The target is the chemotaxis protein CheW from Hahellaceae.

Target sequence: MRSHESSSAQISCLLLPMKHTDFLLPNTSVAEIIEYSEPTPLPDGPVWLAGHIQWRGQQVPLVQAEAMDGNENNLIREGGRIAVTNGVGEHHQAQPFIAFVTRGLPRLVKVKSEEIAPSENVGENKPGDPVISMYVTFSGEEVIIPDLEYMEQCIYEAVKTA

Starting minibinder: MSRRERRRERRRRELAREIDAAAAEFNALFDDPEPQRLISPEVMARFEELTEDEQRRILRILRRILRLHREFLRISAELNA

Backbone model:
């Protein structure tokens, strides 16, 4: 029965399992979820820039998003998947996609407004963590809304410099 | 329920509808029948074939969905505080 919006508004999202705190994104931000494959390393790149993968005939930078703060302890070391995302930043022409490692298979979720609550924690040490646009609690678990535009800028600069 | 709270609830429902409409517009460019599903590899194969104007339109839609997504979550958190 869907003749009108229910009392509970909802949106379609992907919940991406990460090392410490899962990411919540609109499903339209993700072009494809693929099996992990070893990237071609980028010499002299930062530890969080794993290199490039070949995806549908093009080179896509692969990153470890949680390690973009420079902490190697945030690297996902084993297994997982790769989320290829649609680039939305200023450098879209040169960098139409970016990819990041997830710990496992993302879930497609319908997020109901009542499942969202404030997060009491801004993260352990990172009011200025460039990955994070926002924290919220989703069904009792803290999740991160990543700042995809800022991530894209960081990746673009790192690739240019390496 | 206060007047401010009712206004926020209306805006939240508006945001959900706007996200759905924007997602439907995006998926129609790629013949994706269900906006809540993962975008298929076939959809991405067509992205490279689009004109610069079509690519810019898609970029605007994707950026808009990201902004609406953040606003929906922020308002939802505020309403449930």
């Amino acid at each position: 029965m869907r003749s009108h919006e229910s009392s509970s508004a909802q949106i379609s999202c992907l919940l991406l399992p990460m090392k410490h705190t899962d990411f919540l994104l609109p499903n339209t931000s993700v072009a494809e979820i693929i099996e992990y494959s070893e990237p071609t390393p980028l010499p002299d790149g930062p530890v969080w820039l794993a290199g490039h993968i070949q995806w549908r005939g093009q080179q896509v930078p692969l990153v470890q998003a949680e390690a973009m703060d420079g902490n190697e302890n945030n690297l996902i070391r084993e297994g997982g998947r790769i989320a290829v995302t649609n680039g939305v930043g200023e450098h879209h022409q040169a960098q139409p996609f970016i990819a990041f490692v997830t710990r496992g298979l993302p879930r497609l979720v319908k997020v109901k407004s009542e499942e969202i609550a404030p997060s009491e924690n801004v993260g352990e040490n990172k009011p200025g963590d460039p990955v994070i646009s926002m924290y919220v609690t989703f069904s009792g678990e803290e999740v991160i809304i990543p700042d995809l535009e800022y991530m894209e800028q960081c990746i673009y600069e790192a690739v240019k410099t390496a | 329920m206060s007047r401010r709270e009712r206004r926020r609830e209306r805006r939240r429902r508006e945001l959900a509808r706007e996200i759905d409409a924007a997602a439907a517009e995006f998926n129609a460019l790629f013949d994706d029948p269900e906006p809540q599903r993962l975008i298929s590899p076939e959809v991405m194969a067509r992205f490279e074939e689009l004109t610069e104007d079509e690519q810019r339109r898609i970029l605007r839609i994707l950026r808009r969905i990201l902004r609406l997504h953040r606003e929906f979550l922020r308002i939802s958190a505020e309403l449930n505080a």

Nothing here is measured in a lab: every structure and every effect on binding is a model's prediction.

Q: Is the R12D+F72A candidate predicted to bind more strongly than the starting design?

A: No, it is predicted to bind more weakly, so the starting design remains the current lead. Binder D12 keeps arginine's hydrogen bond to target S113. In the binder's third helix, however, F72 rests against target A9, I11 and S113, while alanine only grazes I11. Losing that nonpolar cover is a plausible cause.

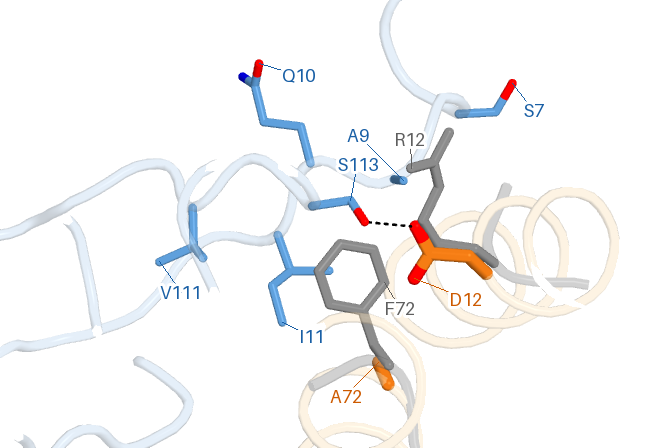
R12D and F72A, with old side chains gray, new ones orange, and target residues including A9, I11 and S113 blue. Throughout, dashed lines are the polar contacts of just the one model drawn; the text follows the consensus of the predictions, so the two can differ.

Q: True or false: H69I+A81M would outperform the current lead in predicted binding.

A: False, it is expected to fall far short. Binder H69, in the third helix, lies against target L24, L25 and P26. Isoleucine keeps only P26 of these and adds I11, while binder position 81 meets target P118 either way. The flat histidine ring may fit better than a branched chain, though neither substitution is tested alone.

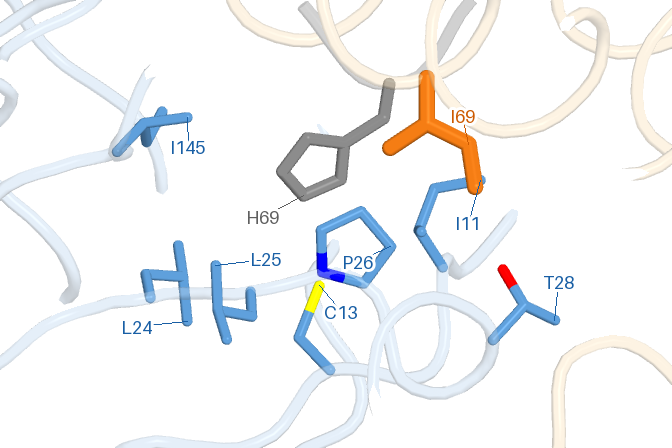
H69I near target I11, L24, L25 and P26.

Q: Claim: F72M+A81S and the current lead are predicted to bind about equally. True or false?

A: False; modelled binding is far worse. Binder M72 reaches target I11 and S113 but loses A9, while binder S81 still meets target P118. A flexible chain may be a poor replacement for a ring at 72, but these modest changes don't explain so large a drop.

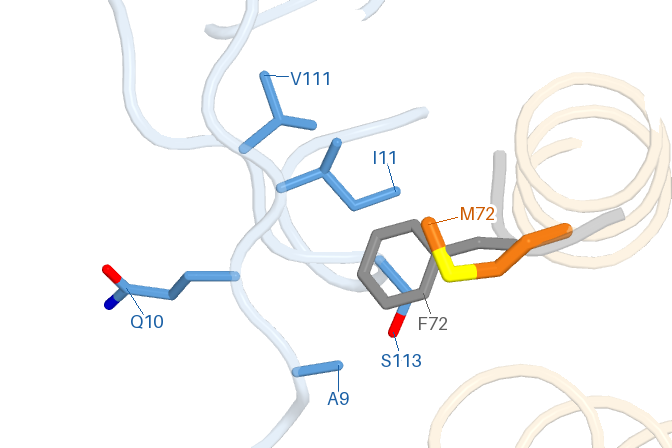
F72M beside target A9, I11 and S113.

Q: What is the verdict on Q36S+A77L: tighter, looser or the same predicted binding?

A: The same. Binder L77 extends alanine's contact with target P118 to I116, A117, M134 and V136. Meanwhile, binder loop position 36 releases target K110, and binder H69 and L73 both lose target L24. The gains and losses may cancel.

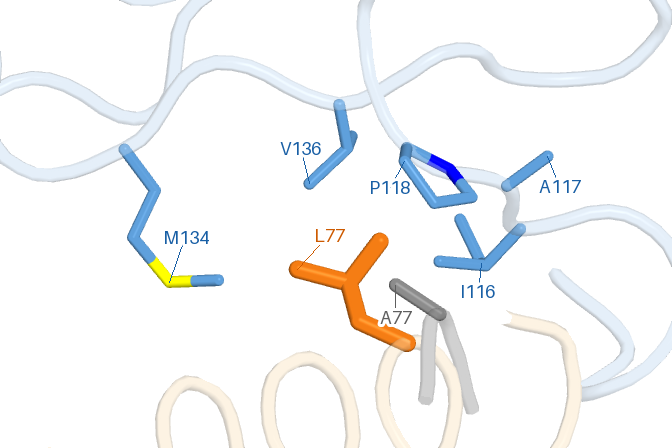
A77L with target I116, A117, P118, M134 and V136.

Q: Is Q36G+N80F predicted to bind more strongly than the current lead?

A: Yes, predicted binding is stronger, and both substitutions carry forward. Near the binder's C-terminus, N80 hydrogen-bonds to the backbone of target S113 and I116, whereas F80 leans on target P118. Glycine in the binder's loop gives up target K110. A ring against proline is often favorable, and glycine may let the loop relax, so either could contribute.

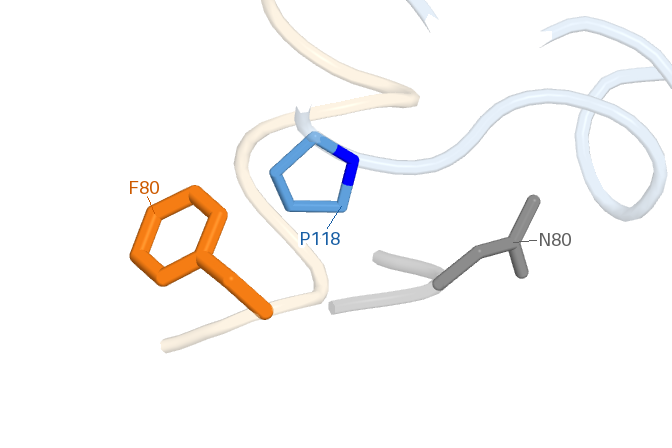
N80F by target P118, with the old binder laid onto the new pose.

Q: True or false: I39P+F72W would beat the current lead in modelled binding.

A: False, they are predicted to tie. Binder W72 keeps target I11 and S113 and trades A9 for Q10, V111 and K112. In the binder's loop, P39 brushes target V30 and A31, where isoleucine has no lasting contact. A larger ring at 72 seems tolerated, without evident benefit.

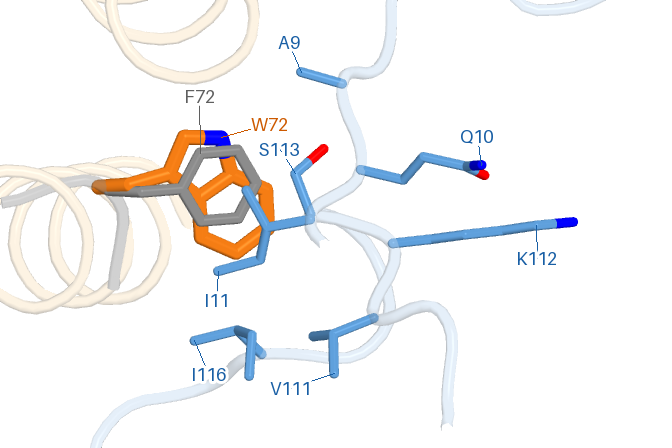
F72W among target Q10, I11, V111, K112 and S113.

Q: Claim: I39P+E48V is predicted to bind about as well as the current lead. True or false?

A: False; it is predicted to bind better and becomes the current lead. In the binder's second helix, E48 has no stable partner, but V48 nestles against target Q58 and P96. Binder position 39 stays clear of the target before and after. Valine plausibly suits this partly nonpolar patch, though proline could also help by stiffening the loop.

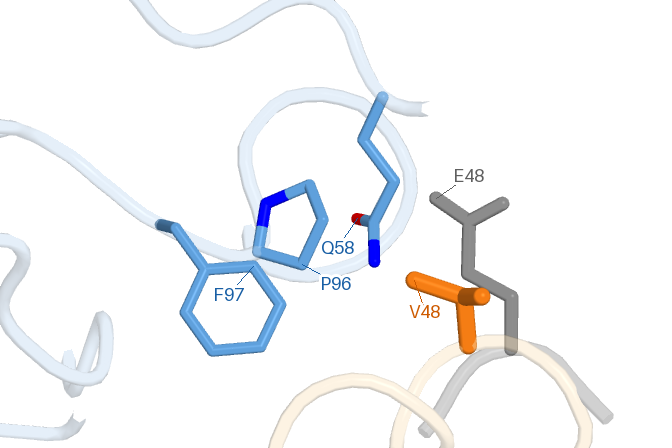
E48V near target Q58, P96 and F97.

Q: Give a verdict on Q55A+L59Y: tighter, looser or the same in the model?

A: Far looser, by prediction. Binder Q55 and L59, early in the third helix, both touch target H92. Alanine may remove support and tyrosine may crowd the site, but the candidate cannot be placed reliably, so its contacts are unknown.

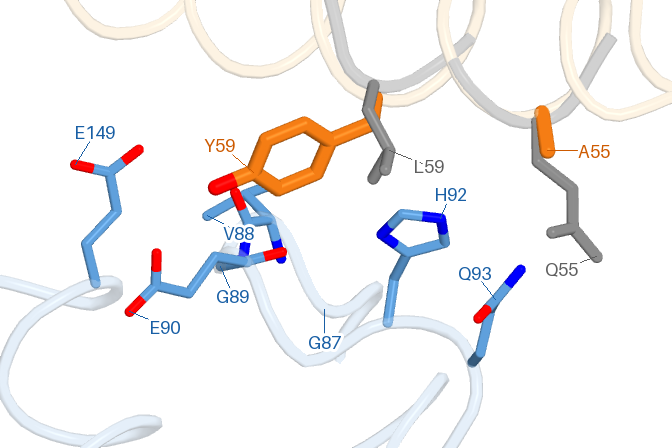
Q55A and L59Y near target E90, H92 and Q93, with the candidate laid onto the earlier design's pose.

Q: Is F47I+F80M predicted to bind more strongly than the current lead?

A: No, it appears comparable. Binder position 47 shifts from target P96 to F97, and binder M80 keeps only target A117 from phenylalanine's contacts with I116, A117 and P118. Both replacements are hydrophobic, which may be enough at these sites.

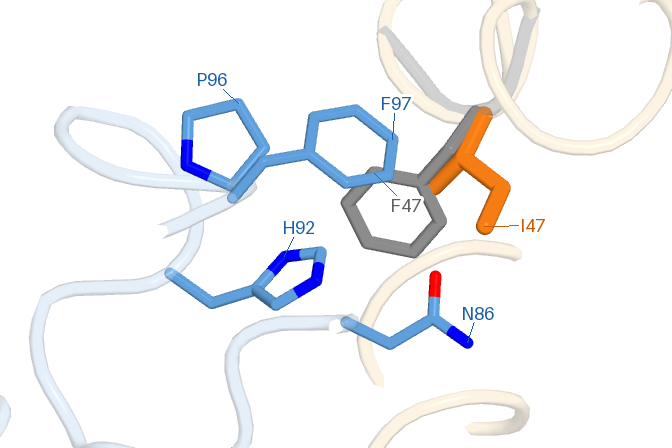
F47I beside target P96 and F97.

Q: True or false: R12A+R13K would surpass the current lead in computed binding.

A: False, the prediction is a tie. In the binder's first helix, A12 forfeits the hydrogen bond to target S113, while binder K13 keeps target A9 and adds a hydrogen bond to the S7 backbone. Binder S76 now hydrogen-bonds to target S113, perhaps compensating.

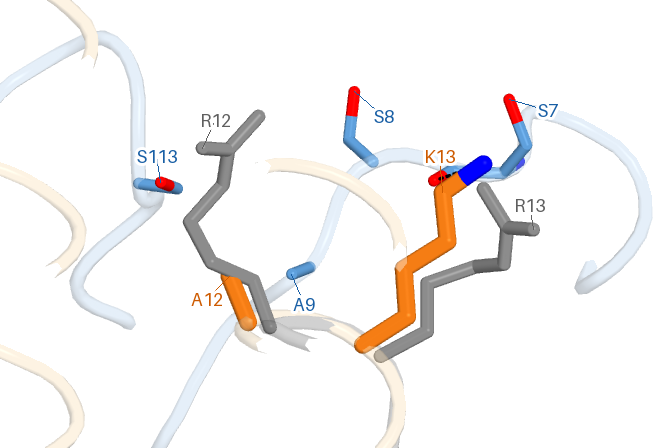
R12A and R13K with target S7, A9 and S113.

Q: Claim: L38S+E42Q and the current lead have about equal predicted binding. True or false?

A: True, about equal. Serine at binder loop position 38 loses leucine's contacts with target N27 and T28, and binder position 42 only skims target R56, charged or neutral. Neither seems essential, though new contacts elsewhere may mask a cost.

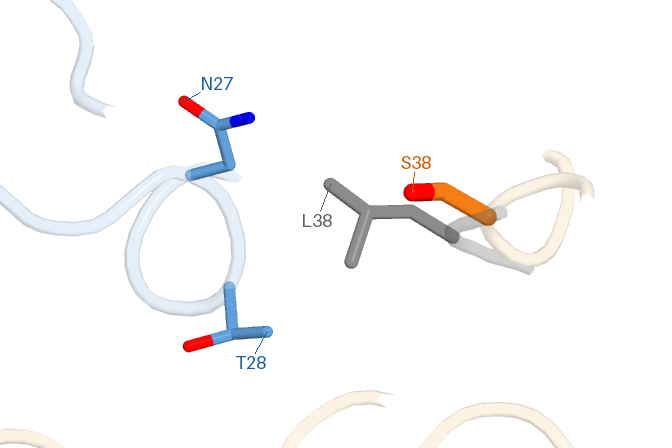
L38S near target N27 and T28.

Q: What is the predicted verdict on V48Y+H69L: tighter, looser or the same?

A: Looser in the model. Binder Y48 keeps target Q58 but loses P96. Binder L69 keeps target P26 but exchanges L24, L25 and I145 for I11 and C13. This echoes H69I, suggesting that aliphatic chains miss the surface histidine covers, although the bulky tyrosine may share the blame.

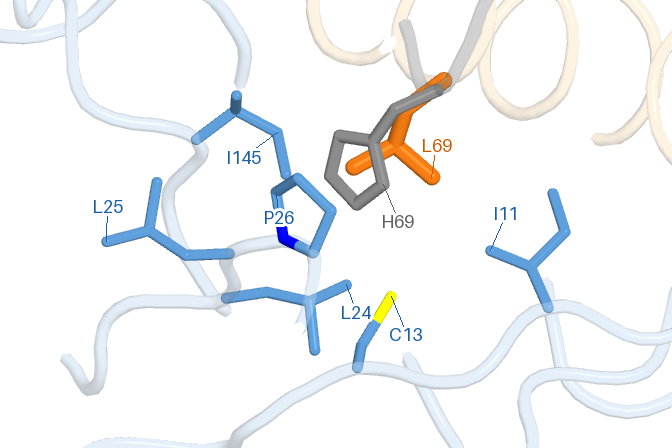
H69L among target I11, C13, L24, L25 and P26.

Q: Is L62I+F80M expected to bind more strongly than the current lead?

A: No, it looks comparable. Binder L62 touches target T28, N86 and V88, while isoleucine retains only N86. Binder M80 keeps target A117, swapping I116 and P118 for E114. These conservative substitutions seem tolerated, though the contacts don't show why the losses cost so little.

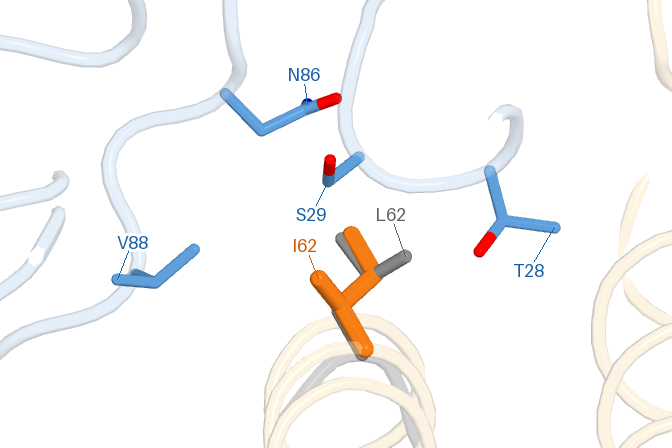
L62I beside target T28, N86 and V88.

Q: True or false: V43R+M44Q would outdo the current lead in predicted binding.

A: False, they are expected to finish level. Binder position 43 has no lasting contact as valine or arginine. Binder Q44 preserves methionine's contact with target A31 and hydrogen-bonds to target N86, which may merely repay the cost of stripping water from its amide.

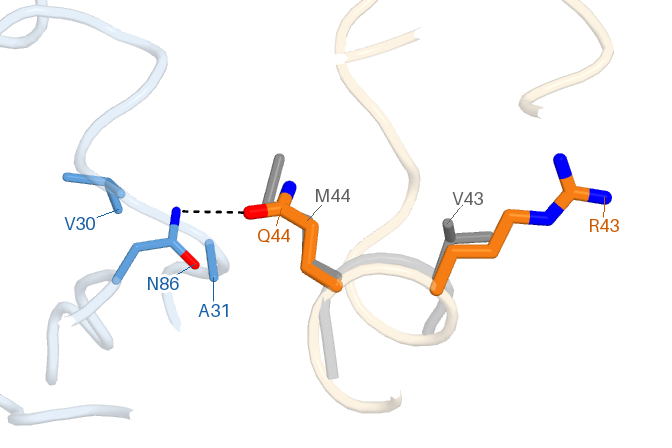
V43R and M44Q with target V30, A31 and N86.

Q: Claim: E42A+L73F matches the current lead in modelled binding. True or false?

A: False; it is predicted to bind worse. Binder position 42 remains at the fringe of target R56. Binder F73 keeps leucine's contacts with target L24, I116 and I145 and adds I11, C13, V111 and V136. Yet binder H69 loses target L24, and binder R70 loses target I145, so the ring may win its contacts by displacing its neighbors.

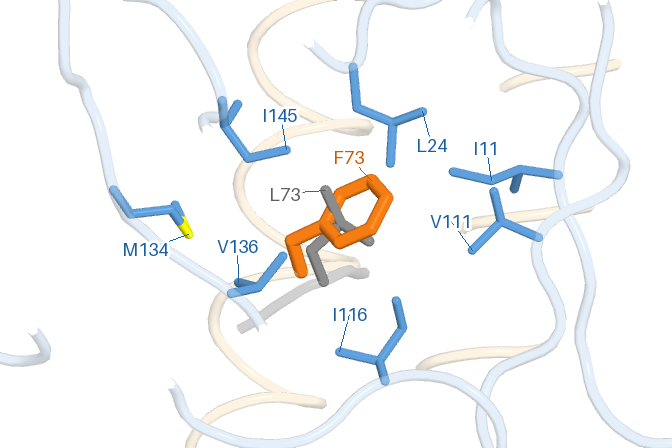
L73F among target I11, L24, V111, I116 and I145.

The best design overall is Q36G+I39P+E48V+N80F, which is predicted to bind better than the start, with a confidently modelled interface.

Final sequence: MSRRERRRERRRRELAREIDAAAAEFNALFDDPEPGRLPSPEVMARFVELTEDEQRRILRILRRILRLHREFLRISAELFA

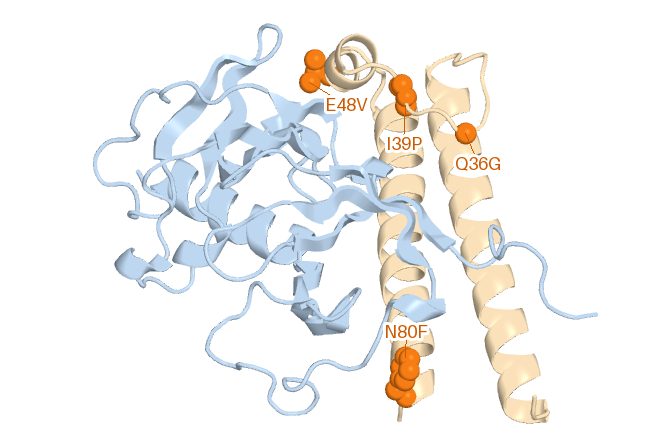
The final complex, with the target pale blue, the binder pale orange, and side chains that differ from the start as orange spheres.

The predictions favor a binder whose third helix covers the target's nonpolar surface around I11, L24, P26, I116 and I145. On the binder, that suggests histidine at 69, an aromatic ring at 72 and leucine at 73, with Q55 and L59 kept against target H92. They also favor a hydrophobic residue at binder position 80 near target A117 and P118, and a compact one at binder position 48 against target Q58 and P96, alongside G36 and P39 in the binder's loop. Because the substitutions come in pairs, each preference is an inference.

Binder positions 12, 13, 38, 42 to 44, 47, 62 and 77 appear more forgiving. The predictions argue against aliphatic chains at 69, losing the ring at 72, a bulky ring at 73, and Q55A+L59Y. Extra contacts alone are a poor guide: a side chain seems to do best when it fits its patch and leaves its neighbors in place.